# Mutating a minibinder against an IS200-like transposase

The binder covered a patch of helices and loops on a bacterial transposase IS200-like domain-containing protein. Leucines lay among serine and threonine side chains there, with acidic, basic and aromatic residues completing the surface.

Target sequence: MVRSAREKSASGIYHVMLRGINRQDIFCDAEDYWHFLEIVKRVKESGSCIIYGYCLMENHVHLLLSERGQELAVIMKRIGTSYAWWYNKKYDRVGHLFQNRFRSEAVETEAYLLGVLRYIHHNPVKAKLSLTPELYKWSSYQAYCRGQDDFGITDTTLVLNTLNCDIESAVKQFIDFMEQKSNEQFLDDSSKERKSDVQLICEIKELLNGQALDSLQSMETRNRNEIIQRIKGKTGVTQRQIARVTGLHPSIVFKA

Starting binder, 64 residues: MRSRRGGSLTEAEKYELAADIEDAFQELAFAIADILGLNESQKRELGRALSDLQYEITKRIMSA

Modelled complex:
Amino acid sequence: MVRSAREKSASGIYHVMLRGINRQDIFCDAEDYWHFLEIVKRVKESGSCIIYGYCLMENHVHLLLSERGQELAVIMKRIGTSYAWWYNKKYDRVGHLFQNRFRSEAVETEAYLLGVLRYIHHNPVKAKLSLTPELYKWSSYQAYCRGQDDFGITDTTLVLNTLNCDIESAVKQFIDFMEQKSNEQFLDDSSKERKSDVQLICEIKELLNGQALDSLQSMETRNRNEIIQRIKGKTGVTQRQIARVTGLHPSIVFKA
Amino acid sequence: MRSRRGGSLTEAEKYELAADIEDAFQELAFAIADILGLNESQKRELGRALSDLQYEITKRIMSA
């Protein structure tokens, strides 16, 4: 059921999705991911919330969190405003970075909590950003696999304690649950399959009409920007990937 | 062109190096899985093996 006001959670736990306006990338390099996580850490350390899980994708973020000292809307405004200000300064932008209204679902059962964690941790695999959830650095999955979060963001205790009182057994049970196949859909069920570097290189060569890929580095700026804009318009590519395969500096790719 | 410096890395340089290493691990994982035709169980084993190394390298970069 769709409502005009956000559903309140009796448990205080929410699954939240925050998306870039017009589905634009909100993370262009590793510094962006780290800065967002540092903001989340500071908001959590202020006592406002507890973070049970996260997954940072190029153009959207999933958070699984509970209210503790502030309402969800205030928590999300603090996170979104702080990151947007920093992102706009870094990339010489003005205007909104995120869609006006974040999406949320109340999480009222342990079964639903685990299902959401499985869903968000597998988003990078579904999008072909990572071969397995373990390899995707920008999610909370690694913290659960290790039984603790060395970066101080994710509280794994609630989830692992519901599975087993012994931490090693709880982690094994968590991983077994995460590896079960599921067709469940939650807040953001639109994923684009990421192009491989090989696929992207082939498509760029087609745009260059047989010229070598490295010709982009010496190309006249207006022509280069037109080609970069066409590459950026393709589905399943990111600016980091474009910079990697072309050898162009990330700022050139961003500003085109 | 990336500038070269003698001495310690800046925070921005640490982030970029860590990102390059992460991208390399993802491409390596995909390449191994494709070349060897790994099934889902084998992909999970590969992911676990590479994840520990990726994590330790990133920690060392960020503490450098």

Every structure and binding outcome described here was predicted by computer, not measured.

The binder's first helix placed Q26 against target S130, and A29, F30 and A33 against target L131. Its second helix reached target E134, R146 and D150. Below, residues numbered above 64 are the target's, and the rest are the binder's unless labelled otherwise. Each round was compared with the parent sequence, the best design up to that point.

## Round 1: E22N + G47S + Q54D

Under these mutations, predicted binding was far better. N22 still lay against K137 and added a hydrogen bond to the L135 backbone. S47 hydrogen-bonded to T132, which glycine had only grazed, and D54 formed a salt bridge with K137 that glutamine could not. Any of these may have helped, and all three entered the parent sequence.

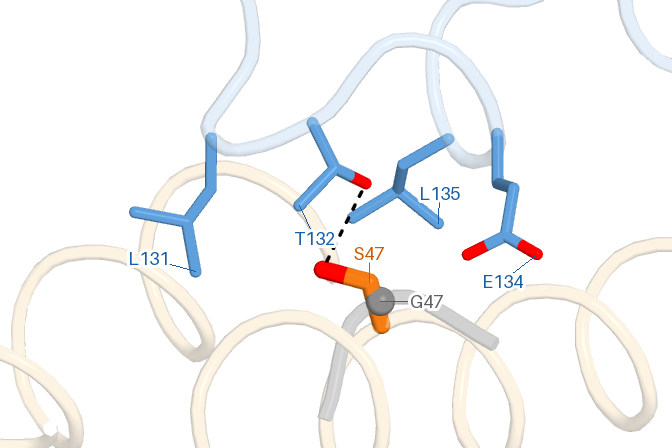
G47S near target T132 and L135, with the old residue gray, the new one orange and target residues blue. Throughout, dashed lines are the polar contacts of just the one model drawn; the text follows the consensus of the predictions, so the two can differ.

## Round 2: D20P + A33T + K43L

Introducing this set brought a decline in predicted binding. P20 gave up a salt bridge to R240 and T33 left L131, although L43 kept L131 and added T132. Proline lacks the backbone hydrogen that helices rely on, so distortion may explain why D23 also lost its bridge to R244. The parent sequence stood.

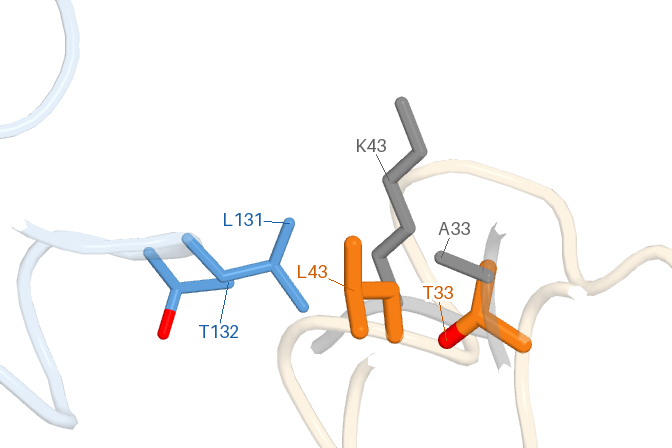
K43L and A33T beside target L131 and T132.

## Round 3: A29E + K43E + D54L

When modeled, this combination appeared to impair binding severely and was dropped. The binder could not be placed reliably, leaving only the old contacts as clues. A29 and K43 had rested on L131, where two carboxylates would probably be costly to bury, and leucine could not replace D54's charge pairing with K137.

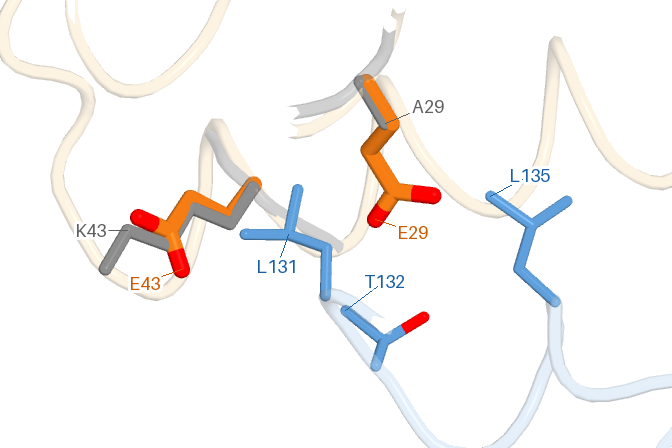
A29E and K43E laid onto the parent's pose near target L131, T132 and L135.

## Round 4: Q26L + A29W

My read on this prediction was a loss in affinity. W29 spread from L131 onto T132 and L135, but L26, though still touching L135, lacked glutamine's hydrogen bonds to S130 and the L135 backbone. Extra hydrophobic surface apparently did not compensate, and neither mutation was kept.

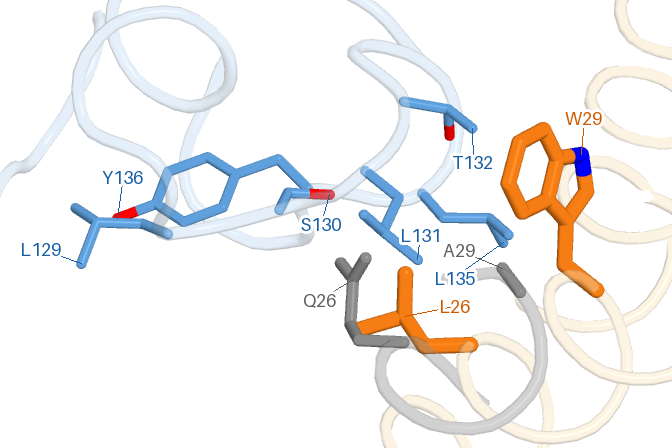
Q26L and A29W with target S130, L131 and L135.

## Round 5: F25L + R48F + D52Q

These mutations seemed to leave predicted affinity about where it was, so the parent sequence remained. Position 25 lost a faint touch on L135, F48 lost the salt bridge to E134, and Q52 merely rested on R146, formerly its charged partner. Those bridges may have been dispensable, or their loss offset by removing R48's repulsion with R146.

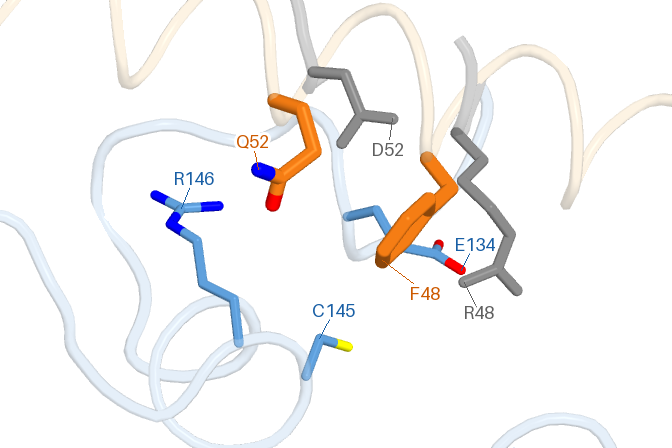
R48F and D52Q near target E134 and R146.

## Round 6: E16Q + A19G + S51A

Under this trio, computed binding was better, and it was carried forward. Q16 ended a repulsion with target D29 but surrendered bonds to target A30 and R240, while position 19 stayed marginal. A51 traded serine's hydrogen bonds to E134 and Q142 for contact with L135, a plausible fit for a methyl group. M62 also reached target W34.

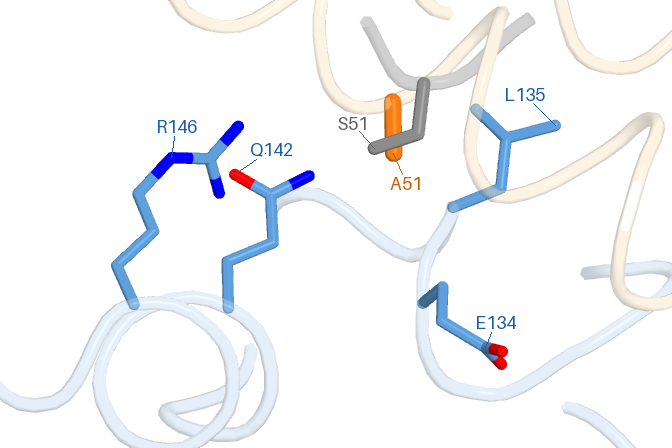
S51A among target E134, L135 and Q142.

## Round 7: A18N + N22D + Q26E

Introducing these gave a steep decline in predicted binding, and they were discarded. K137 gained a hydrogen bond from N18 and a salt bridge from D22, yet positions 22 and 26 both lost their bonds to the L135 backbone. Amides can donate hydrogen bonds and charged carboxylates cannot, which suggests that this backbone needed donors.

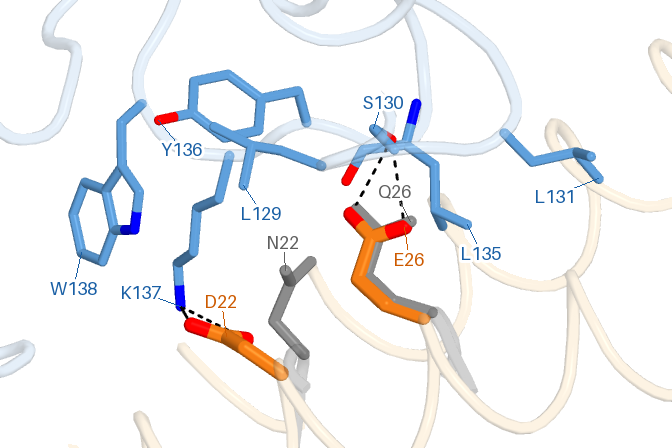
Q26E and N22D beside target S130, L135 and K137.

## Round 8: G19Q + L50T

The modeled pair appeared to impair binding and was set aside. Q19 settled against target A30, W138 and R240, which glycine had only skimmed, and hydrogen-bonded to W138. T50 still touched L135. These contacts did not clearly explain the result, though threonine is less hydrophobic than leucine and M62 left target W34.

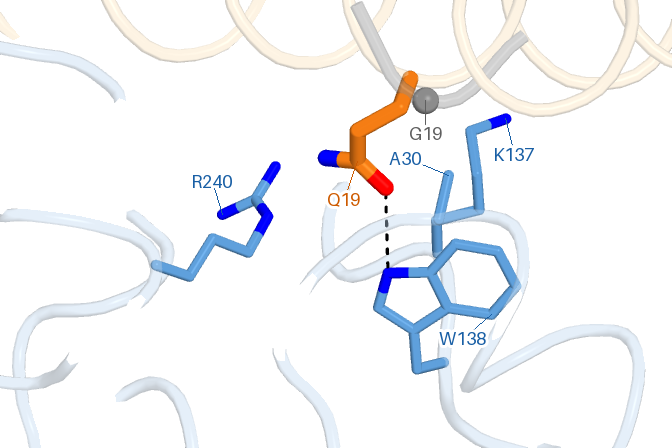
G19Q with target A30, W138 and R240.

## Round 9: R44H + Y55H

I read this prediction as a gain in affinity. R44 had formed a salt bridge with E179, whereas H44 hydrogen-bonded to both E134 and E179 and lay against T132. H55 preserved tyrosine's contacts with R146, D150 and F151. The wider network at 44 was a plausible cause, but neither histidine was tested alone. Both joined the parent sequence.

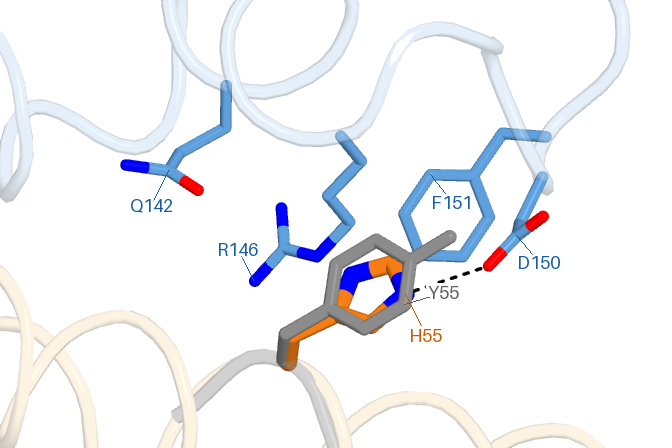
Y55H against target R146, D150 and F151.

## Round 10: D23N + D54P

This pair seemed to leave computed affinity far lower and was rejected. D23 had bridged R240 and R244, but neutral N23 only brushed R240. P54 lost the bridge to K137 and may also have strained the second helix.

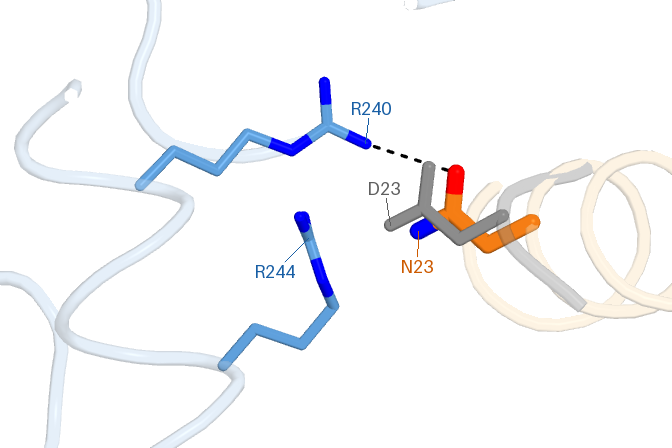
D23N near target R240 and R244.

## Round 11: E27P + F30Y + L50E

Under these substitutions, predicted binding was far worse, and none was retained. P27 removed a repulsion with D197 but put proline inside a helix. Y30 hydrogen-bonded to the L131 backbone while losing L129 and S130, and E50 nearly lost L135, a poor partner for a charge. Helix strain and lost packing probably outweighed the gains.

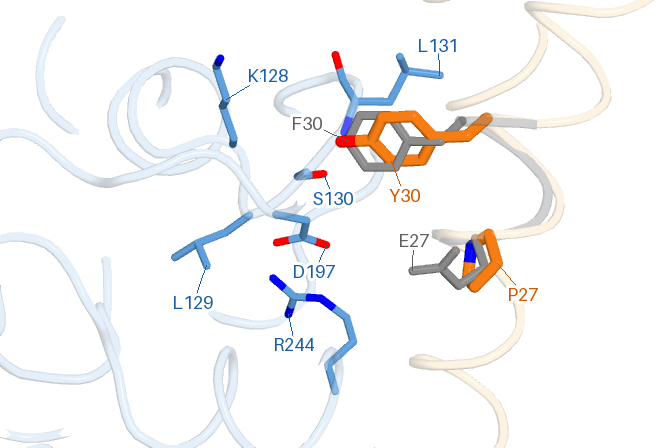
F30Y and E27P with target L129, L131 and D197.

## Round 12: Q26Y + A29L + H55Q

Introducing this trio produced a decline in modeled binding. L29 added L135 to its L131 contact, but Y26 only leaned on S130, without glutamine's hydrogen bonds. Q55 bonded to R146 while abandoning D150 and F151. Either loss could have been responsible, and the parent sequence stayed.

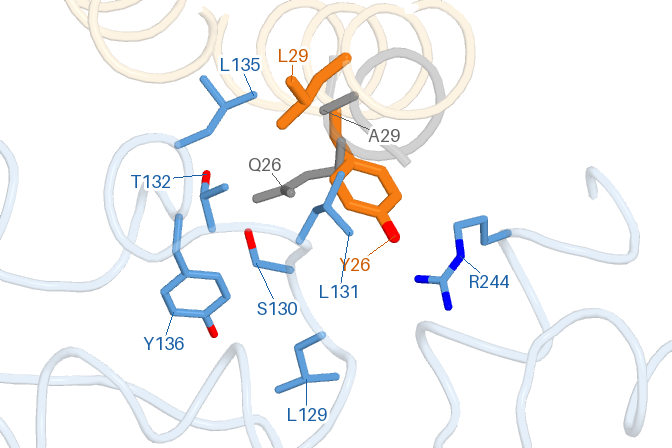
Q26Y and A29L beside target S130, L131 and L135.

## Round 13: F25L + Q26N + D54E

As modeled, these conservative mutations appeared to impair binding and were dropped. L25 left L135, the shorter N26 kept its backbone bond but lost the one to S130, and the longer E54 scarcely met K137. Side-chain length seemed to matter even with the functional group preserved.

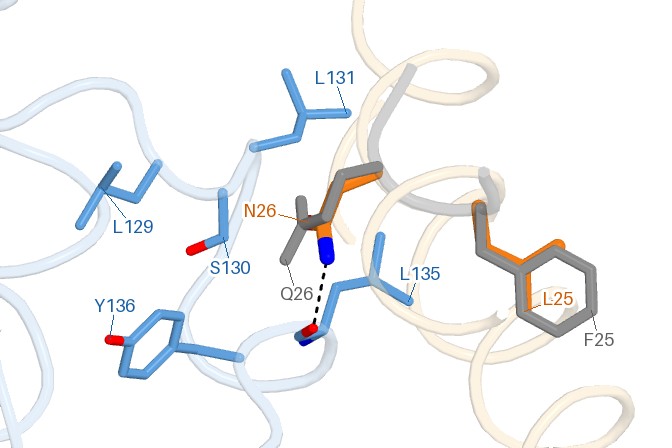
Q26N and F25L near target S130 and L135.

## Round 14: D23N + D54G + H55Y

My reading here was a loss in predicted affinity, so the parent sequence held. N23 replaced its salt bridges with a hydrogen bond to R240, G54 lost K137, and Y55 kept R146 and D150 but not F151. Both aspartates had now been removed without introducing proline, strengthening the inference that their charges mattered.

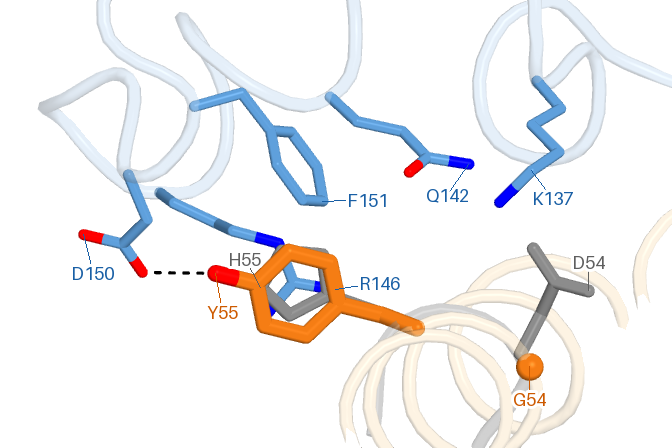
H55Y and D54G with target K137, D150 and F151.

## Round 15: H44T + L50F + D52Y

This set seemed to leave modeled affinity lower and was not adopted. T44 lost histidine's bonds to E134 and E179, F50 stayed on L135, and Y52 lost the bridge to R146. Since round 5 had tolerated losing that bridge, threonine's short reach was a likelier explanation.

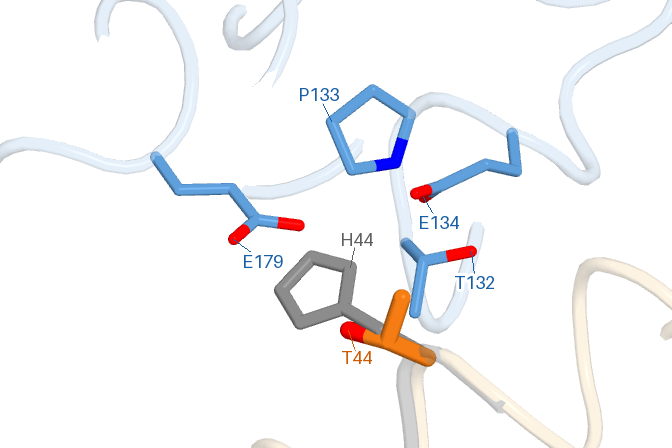
H44T beside target T132, E134 and E179.

## Round 16: A29V + K43F + S47D

Under this combination, computed binding was far worse, with no trustworthy placement of the binder. V29 and F43 may have crowded L131, which their predecessors had touched. D47 replaced the hydroxyl bonded to T132 with a charge that nearby E134 might repel. Nothing was carried forward.

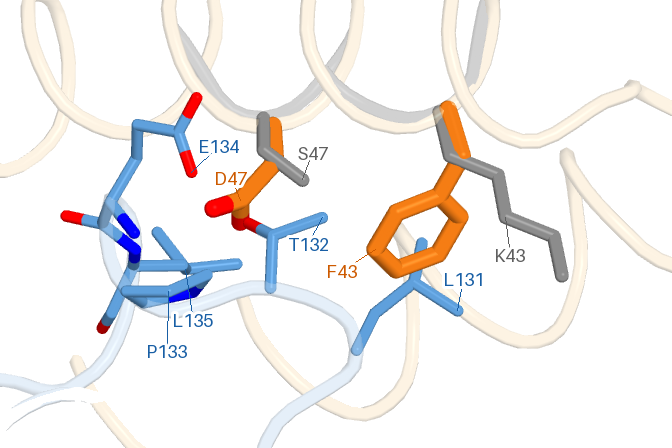
S47D and K43F laid onto the parent's pose near target L131, T132 and E134.

## Round 17: A12Q + N22D + Q26E

Introducing these mutations led to a decline in predicted binding. Position 12 remained peripheral, near target E31. As in round 7, D22 gained a bridge to K137 while both new acids lost the L135 backbone, again pointing to a need for donors. The parent sequence was unchanged.

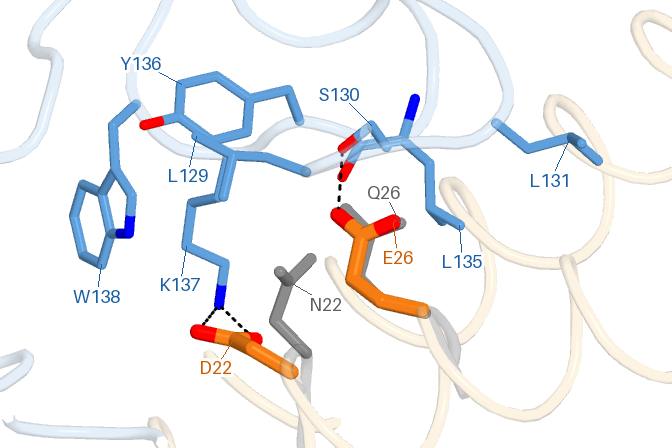
Q26E and N22D with target S130, L135 and K137.

## The best design

The best design carried E16Q + A19G + E22N + R44H + G47S + S51A + Q54D + Y55H, from rounds 1, 6 and 9. It was predicted to bind far better than the start, with a confidently modeled interface.

Final sequence: MRSRRGGSLTEAEKYQLAGDINDAFQELAFAIADILGLNESQKHELSRALADLDHEITKRIMSA

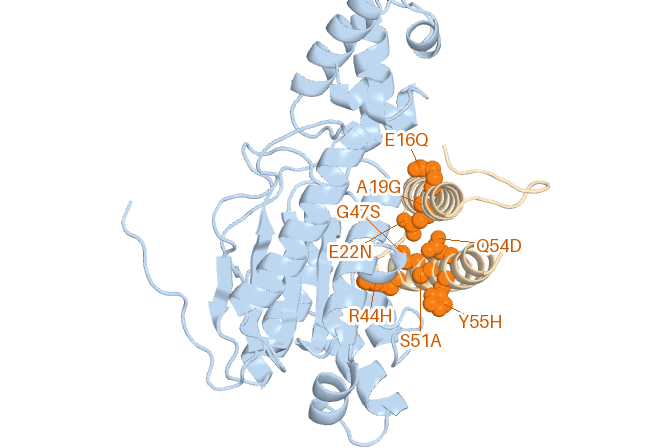
The final complex, with the target pale blue, the binder pale orange and mutated side chains as orange spheres.

## What this target wants

Because mutations came in groups, preferences at single positions remain inferences. The predictions favored amide donors, N22 and Q26, facing the L135 backbone, with glutamine long enough to bond to S130 too. They favored nonpolar cover for the target's leucines: small A29 and A33 plus aromatic F30 on L131, and L50 and A51 on L135.

Around that core, they favored aspartates at 23 and 54 for R240, R244 and K137, a small hydroxyl at 47 for T132, and histidines at 44 and 55 for E134, E179 and D150. Positions 48 and 52 tolerated one joint replacement. The predictions argued against helical prolines, acids facing L131 or L135, larger residues at 29, and trading backbone hydrogen bonds for extra bulk or another salt bridge.